# Designing a minibinder against an actinomycete oxidoreductase

An arginine on a target loop offers a binder both a positive charge and a long side chain to lie against. It belongs to an oxidoreductase from Actinomycetes, addressed here by a 90-residue helical minibinder. All structures and binding outcomes are computed predictions, with no affinity measurements behind them.

Target sequence: MTHPQDISDRIVMVTGAGRGIGRALAVGLAELGARVVVLTRAAATAEQVADEITRRCGDDRALPVVADVTDEEQVAAAVDRVDRHWGRLDALINNAGAMATGRPVLDMAADEFRSMLETNLVSAFLVTRHAAPLIIRSGGGRIVYMSSKGAVESRAGASAYGASKAGMNILSNVVHQELADQGIRTVAIAPGLTDTPGMREVAGEDHVAQVATTYPGGRVGQPEDVVGLCAYLCSDAGRHLSGTFVMLRP

Starting binder: GDDDDDDDDEMLEQVEALYDQVDDDSIASLNPLYRFVEAVKVYLDEEEADIVLQYYNHYMDQKGKLTYKEIMRQLIKLVKRILEVRRKRR

The predicted pose of the binder on its target:
Amino acid sequence: MTHPQDISDRIVMVTGAGRGIGRALAVGLAELGARVVVLTRAAATAEQVADEITRRCGDDRALPVVADVTDEEQVAAAVDRVDRHWGRLDALINNAGAMATGRPVLDMAADEFRSMLETNLVSAFLVTRHAAPLIIRSGGGRIVYMSSKGAVESRAGASAYGASKAGMNILSNVVHQELADQGIRTVAIAPGLTDTPGMREVAGEDHVAQVATTYPGGRVGQPEDVVGLCAYLCSDAGRHLSGTFVMLRP
Amino acid sequence: GDDDDDDDDEMLEQVEALYDQVDDDSIASLNPLYRFVEAVKVYLDEEEADIVLQYYNHYMDQKGKLTYKEIMRQLIKLVKRILEVRRKRR
Repeated sequence: MTHPQDISDRIVMVTGAGRGIGRALAVGLAELGARVVVLTRAAATAEQVADEITRRCGDDRALPVVADVTDEEQVAAAVDRVDRHWGRLDALINNAGAMATGRPVLDMAADEFRSMLETNLVSAFLVTRHAAPLIIRSGGGRIVYMSSKGAVESRAGASAYGASKAGMNILSNVVHQELADQGIRTVAIAPGLTDTPGMREVAGEDHVAQVATTYPGGRVGQPEDVVGLCAYLCSDAGRHLSGTFVMLRP
Repeated sequence: GDDDDDDDDEMLEQVEALYDQVDDDSIASLNPLYRFVEAVKVYLDEEEADIVLQYYNHYMDQKGKLTYKEIMRQLIKLVKRILEVRRKRR
């Protein structure tokens, strides 16, 4: 009997896997024994992350895939490539997206609003639409949506971003309602500020420590917090948690 | 080199000028904050810009506890640190 938290040889697609939390998820899940589809817009970054996984975890642990997640034909081709390479998909982490950079509603161009919805919400729908059939054929699995505190706690300047992330939470709930009987389990998660390796290399440890003092727990989120949660969600142990939203609170 | 140092100085000049446009009590201060984000995307590489935007969103989520001027000051401090790290790597 395998441990219910074991994700060895589960095939996990991570979108936006080239940097930040996406890269941390790709590397961290592979270190826990998963096989990872490293999906990015740029071949160089997909290959860099896949090479890092190969160095740490050995051969046949990463598949670099290039796709613009806003382009449905590229998404379909990316899922096709996973199907040809491993013949299955056990989990999807919708992490690709843009962060809030917004303006007051009265100063925001309509195309600026549309672009945020396209990048964060429509893309998650497109990847779900094409990946879910493969997950179902593989016996079911997990779909994670990288949401935000901004999905439920609004602020000035975040109209488009908040709408996109709130919409992502609703999409997660609807996918659960429609596909749970075919073995799909969903969750939207809000990781919060996470101290990734890139952040330490660029901003320095002093800056991270300064921010930590503003939190009740005295601690900035760490990659292992998000990786651990996603590993749990992608394992048998996490299967009863579905159709809901989980916020990591510092 | 010298061209990289000129771009760093130009960025610092631009973002510090934006600080002077920030008014703690006005929603209009979102406009110089947005222009700060635009400068970040122009002058910093993708990974550096991503990091600054993570902090931008962290500080903006604390607007009830921080003023717009305090937020901009923290972001400029972060940019200065990033440029310092770049200089050491050269």

That arginine is target Arg155. Binder helix 2 lies along the target loop around Thr101, helix 3 runs from target Arg19 past Met199 to Arg155, and helix 4 meets target Val202 and Ala203. Each variant is made from the running best and compared with it.

## Tyr59→Ile + Gln62→Asn

This pair is predicted to be neutral. Binder position 59, on helix 3, gives up its hydrogen bond to target His207, while Asn62 makes a new one to target Lys149. The loss and gain may offset each other, and the starting design remains the running best.

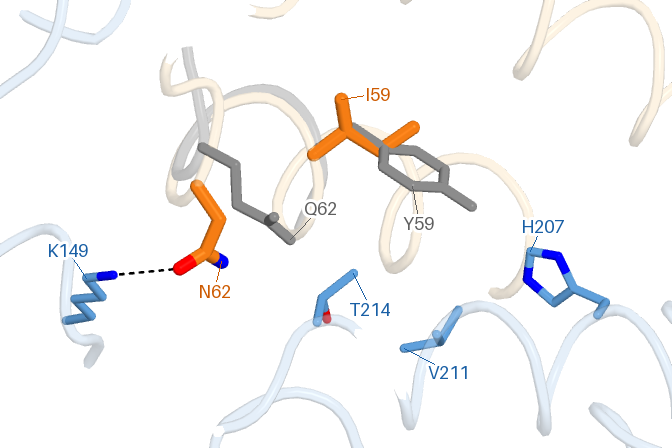
Tyr59→Ile and Gln62→Asn near target Lys149, His207 and Thr214, with old side chains gray, new ones orange and target residues blue. Each close-up shows one of several predicted models, with close polar atoms joined by dashes; a bond that most other predictions lack is treated as absent in the text.

## Glu38→Phe + Tyr55→Phe

Affinity is expected to stay about the same. Phe38, on helix 2, finds no lasting partner. On helix 3, Phe55 keeps the tyrosine's contacts with target Met199, His207 and Val211 and exchanges Leu193 for Ala203. The ring probably matters more than the hydroxyl in this largely nonpolar patch.

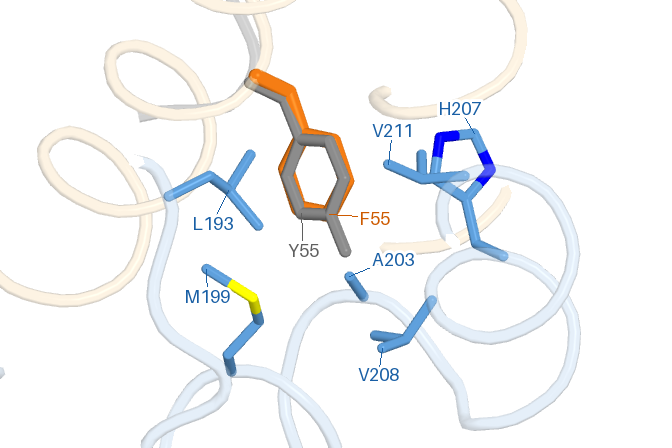
Tyr55→Phe among target Leu193, Met199, Ala203, His207 and Val211.

## Glu47→Met

No real change in binding is predicted. Glu47, early in helix 3, only grazes target Arg19 and Gly198, and methionine is similarly distant from Gly198 and Val202. Neither side chain seems engaged enough to matter.

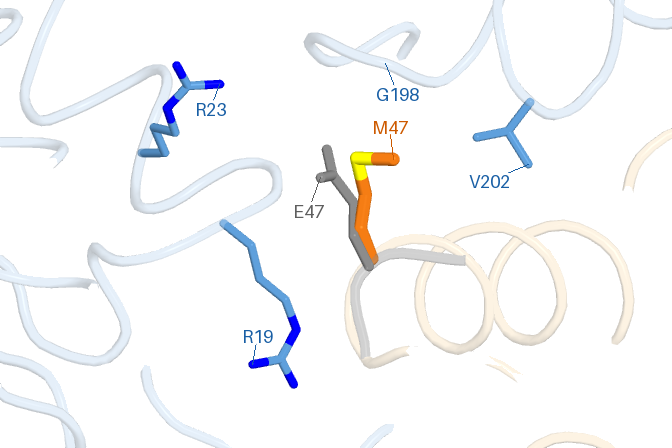
Glu47→Met near target Arg19, Gly198 and Val202.

## Tyr34→Phe + Met60→Phe

Together these mutations are predicted to impair binding. Phe34, on helix 2, still rests against target Thr101 and Arg103 but lacks the hydroxyl that bonded to Arg103. Phe60, on helix 3, lies against target Arg155 as methionine did. Either mutation could be responsible.

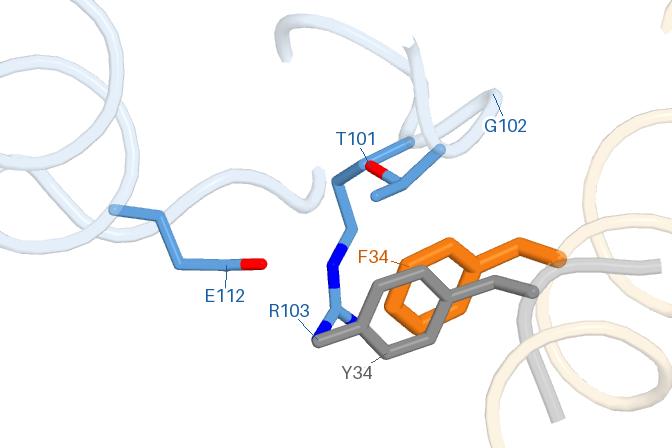
Tyr34→Phe beside target Thr101, Arg103 and Glu112.

## Tyr34→Glu

Glutamate here is expected to reduce affinity. It gains a salt bridge to target Arg103 and a hydrogen bond to the Gly102 backbone, but brings its negative charge close to target Glu112. That repulsion, along with loss of the ring, plausibly outweighs the new bonds.

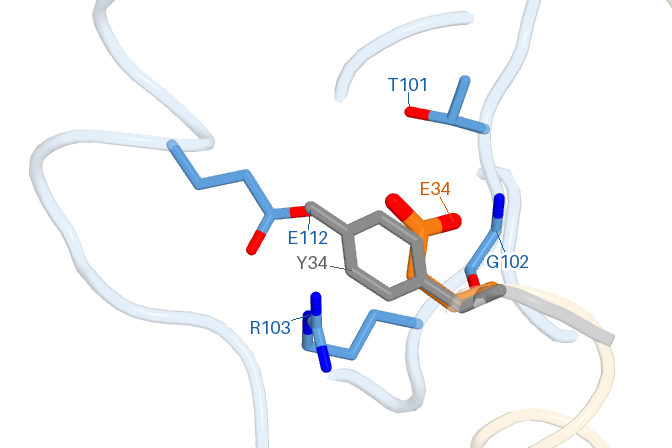
Tyr34→Glu with target Gly102, Arg103 and Glu112.

## Leu30→Val

The mutation is predicted to be deleterious. Leu30, on helix 2, fits against target Pro104 and Ala156, bridging two loops, whereas valine hardly reaches either. Binder Asn31 also loses its hydrogen bond to target Asp107. Valine appears too short for the gap.

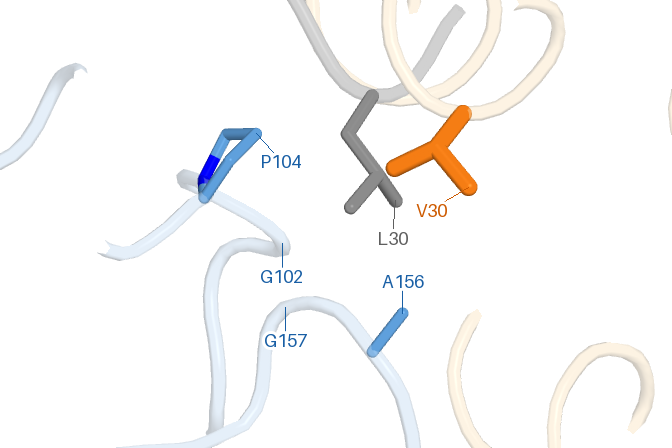
Leu30→Val between target Pro104 and Ala156.

## Met60→Phe

On its own, this mutation is predicted to impair binding. Both side chains contact target Arg155, but with the ring in place, binder Ile27 and Asn57 lose their packing against target Ala156 and Ala100, respectively. A rigid ring may fit less easily than flexible methionine. It could also account for the earlier double mutant, leaving the effect of Tyr34→Phe unresolved.

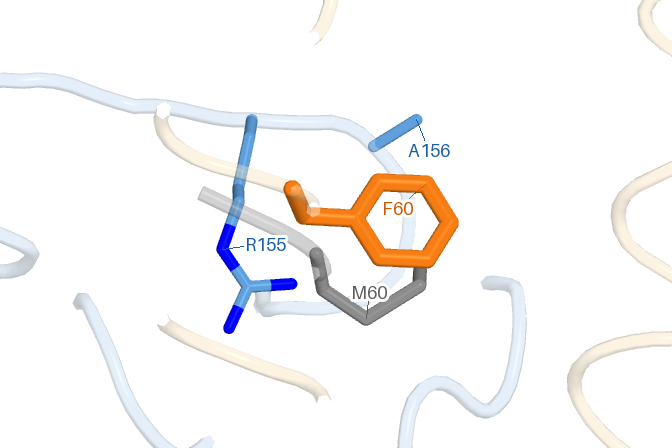
Met60→Phe beside target Arg155 and Ala156.

## Glu46→Pro

Proline is predicted to be neutral at the start of helix 3, where helices often tolerate it. It settles against target Arg19, which glutamate only brushed, and its backbone hydrogen-bonds to that arginine. Binder Glu48 meanwhile loses contact with target Val202, perhaps cancelling the gain.

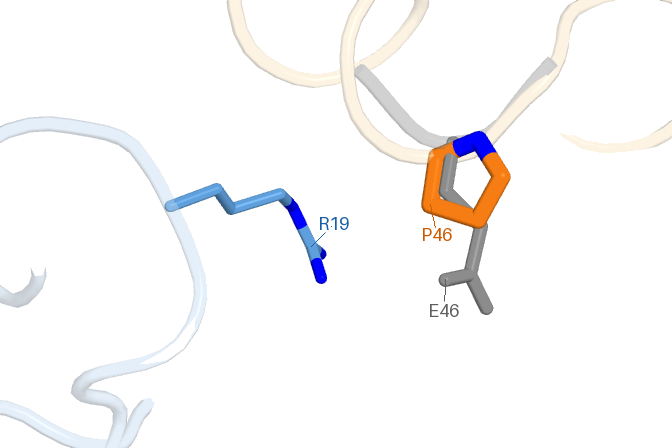
Glu46→Pro next to target Arg19.

## Glu47→Asp

Shortening this side chain is expected to leave affinity essentially unchanged. Aspartate keeps the charge but makes only glancing contact with target Arg19. As with methionine, position 47 seems to stay on the margin of the interface.

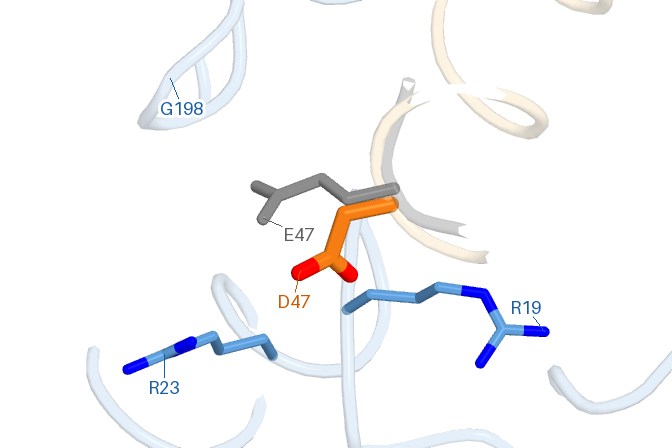
Glu47→Asp near target Arg19 and Gly198.

## Asn57→Tyr

This substitution is expected to reduce affinity. Asn57, on helix 3, hydrogen-bonds to target Arg155 and the Ala100 backbone. Tyrosine keeps the backbone bond and adds packing against target Met99, Arg155 and Tyr161, but drops the bond to the arginine. Extra bulk apparently cannot replace that polar interaction.

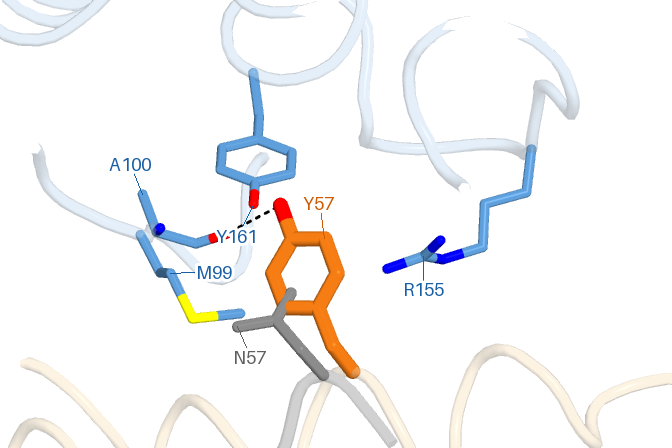
Asn57→Tyr among target Met99, Ala100, Arg155 and Tyr161.

## Tyr56→Ala

Removing the ring has little predicted effect on binding. Tyr56, on helix 3, only skims the target loop from Ala100 to Gly102, and alanine remains in faint contact with Thr101. Neighboring binder residues trade contacts along that loop, which suggests it can be covered in several ways.

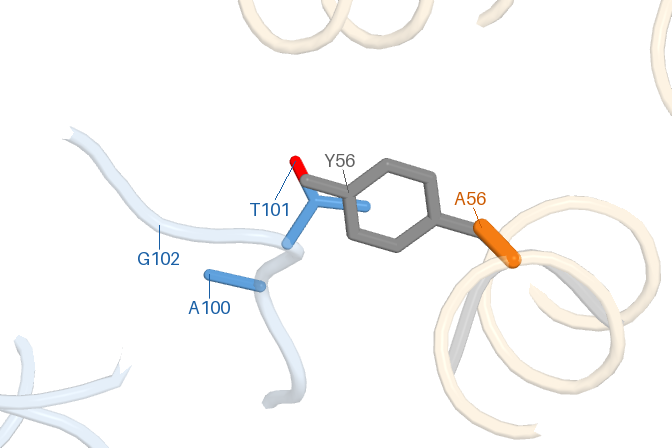
Tyr56→Ala beside target Ala100, Thr101 and Gly102.

## Ile27→Val + Asp61→Asn

The combination is predicted to be deleterious. On helix 2, Val27 falls short of the packing isoleucine made with target Ala156. On helix 3, Asn61 replaces a salt bridge to target Arg155 with a plain hydrogen bond. Both are plausible costs, and this variant cannot separate them.

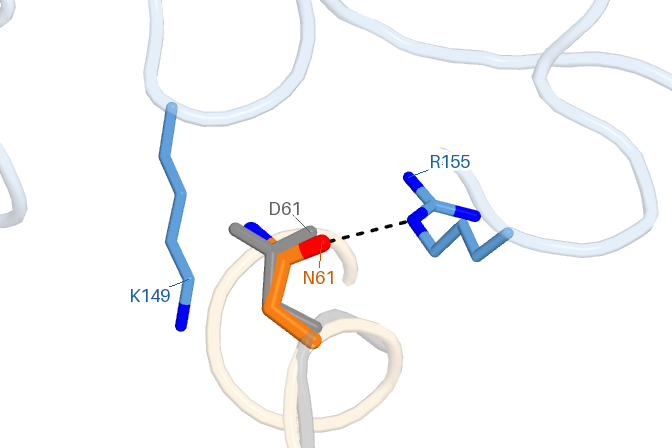
Asp61→Asn near target Lys149 and Arg155.

## Asn57→Asp

This mutation is predicted to improve binding. Aspartate still touches target Ala100 and, although the hydrogen bond to that backbone goes, it forms a salt bridge and a backbone hydrogen bond with target Arg155. The arginine now pairs with both binder Asp57 and Asp61. Given the tyrosine result, matching charge seems more useful here than adding size. The variant becomes the running best.

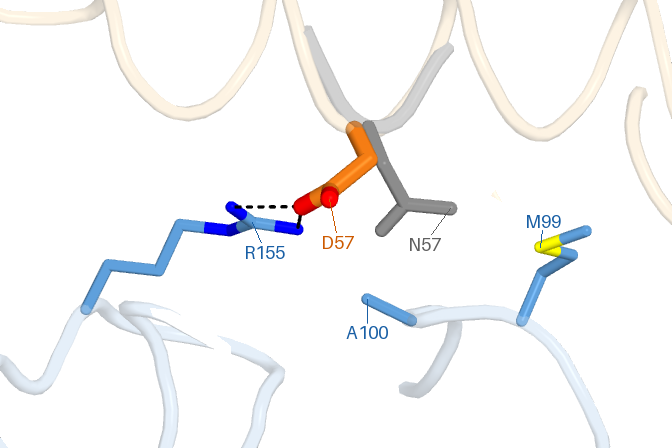
Asn57→Asp with target Met99, Ala100 and Arg155.

## Leu30→Ile + Val37→Ala

These helix 2 mutations are expected to enhance affinity. Ile30 keeps leucine's contacts with target Pro104 and Ala156 and extends them to Arg103 and Gly157, while the smaller Ala37 still meets target Thr101. The helix may sit more snugly against the loops, though neither mutation can be credited alone. Both join Asp57 in the running best.

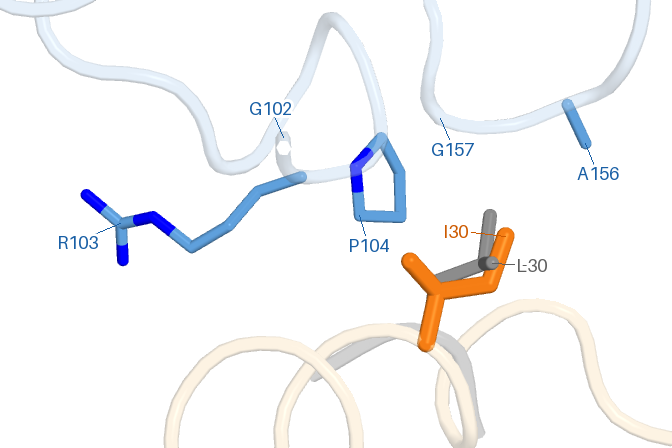
Leu30→Ile among target Arg103, Pro104, Ala156 and Gly157.

## Ile27→Phe + Ala37→Leu

Binding is predicted to suffer. Phe27 loses the contact isoleucine has with target Pro104 in the running best, and Leu37 only grazes target Thr101, where alanine sat closely. Binder Ile30 also comes away from target Pro104 and Gly157. One or both larger side chains may be displacing helix 2.

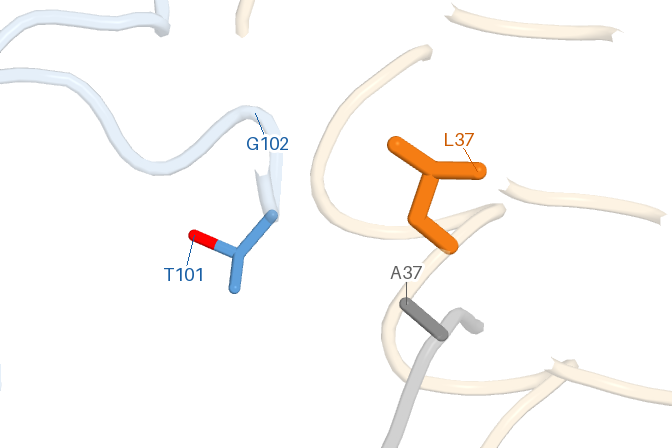
Ala37→Leu near target Thr101 and Gly102.

## Tyr59→Leu

Leucine is expected to reduce affinity. Tyr59 now makes only slight contact with target His207, and leucine has no stable target partner. Nearby, binder Tyr55 loses target Met199 and Ala203, so the cost may be indirect. Isoleucine here was neutral alongside Gln62→Asn in the starting design, so a strict need for tyrosine is not established.

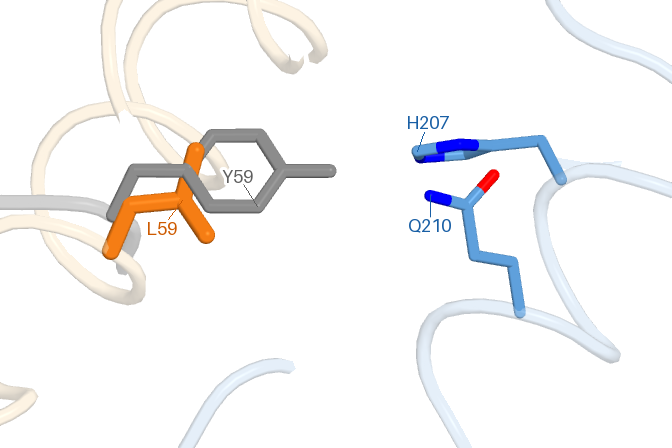
Tyr59→Leu near target His207 and Gln210.

## Glu47→Lys + Gln74→Val

The pair is predicted to impair binding. Lys47 gains a salt bridge to target Glu201 and lies against Gly198 and Val202, while position 74, on helix 4, stays peripheral near target Gln210. Farther away, binder Ile30 loses its packing with target Pro104, Ala156 and Gly157. That may outweigh the local gain, but which mutation causes it is unclear.

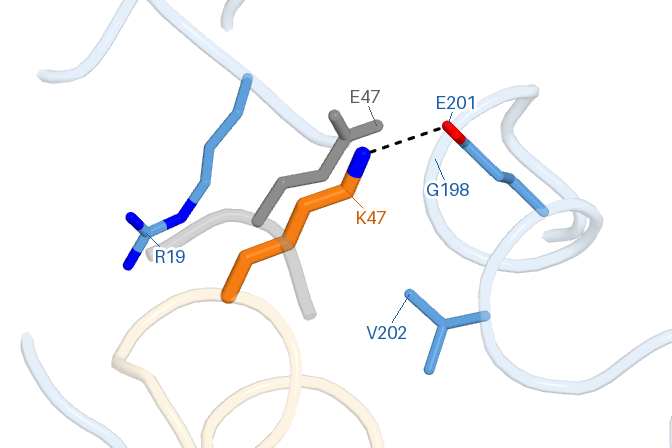
Glu47→Lys with target Gly198, Glu201 and Val202.

## Leu66→Val

This small change is predicted to be strongly deleterious. Position 66 lies in a binder loop, and neither side chain makes sustained contact with the target. Binder Asn31 loses its hold on target Asp107, but the contacts do not explain so large a drop. Leucine may help hold the binder's own helices in place.

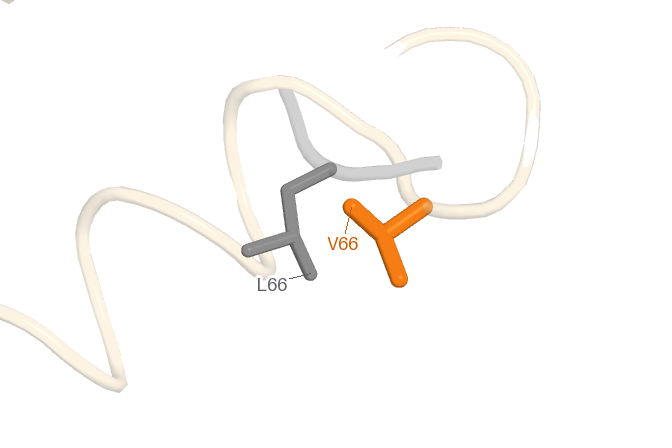
Leu66→Val, with no target residue close enough to be drawn.

## The final design

The best design overall carries Leu30→Ile + Val37→Ala + Asn57→Asp. It is predicted to bind far better than the starting design, and its interface is modelled with confidence.

Final binder: GDDDDDDDDEMLEQVEALYDQVDDDSIASINPLYRFAEAVKVYLDEEEADIVLQYYDHYMDQKGKLTYKEIMRQLIKLVKRILEVRRKRR

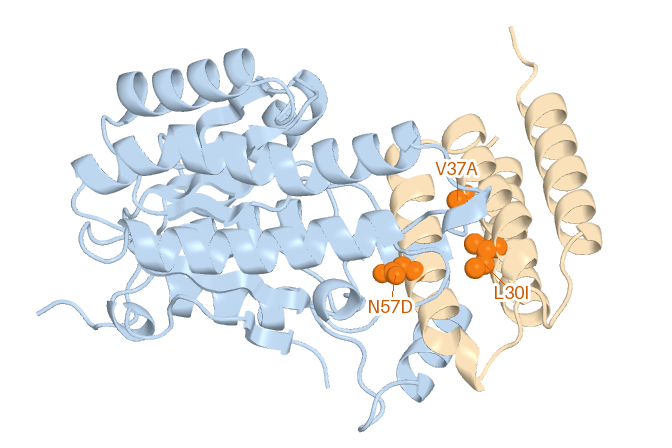
The final complex, with the target pale blue, the binder pale orange and the side chains that differ from the start as orange spheres.

## What this target wants from a binder

The predictions favor negative charge at target Arg155. Aspartate at binder position 57 is the only gain traced to a single mutation, and it sits alongside Asp61 and a flexible Met60. Aromatic replacements at 57 and 60 are disfavored.

On helix 2, they favor a close aliphatic fit to the target loops: isoleucine at 27, and isoleucine at 30 paired with alanine at 37. Valine at 30 appears too short, and enlarging 27 and 37 together is disfavored. Tyrosine at 34 suits the space between target Arg103 and Glu112 better than glutamate does.

The modelled interface also relies on binder Ile51, Tyr55, His58, Leu78 and Ile82 covering the largely nonpolar target surface from Leu193 to Tyr215, with Asp50 pairing with target Arg19. Of these, only position 55 is varied, and phenylalanine seems tolerated there. Positions 46, 47 and 56 accept the single substitutions tried, without predicted benefit.

Finally, the predictions favor keeping Leu66 and avoiding leucine at 59, although these positions have little or no contact with the target. An added salt bridge or a larger contact surface is no assurance of better predicted binding, since either can come with losses elsewhere in the interface.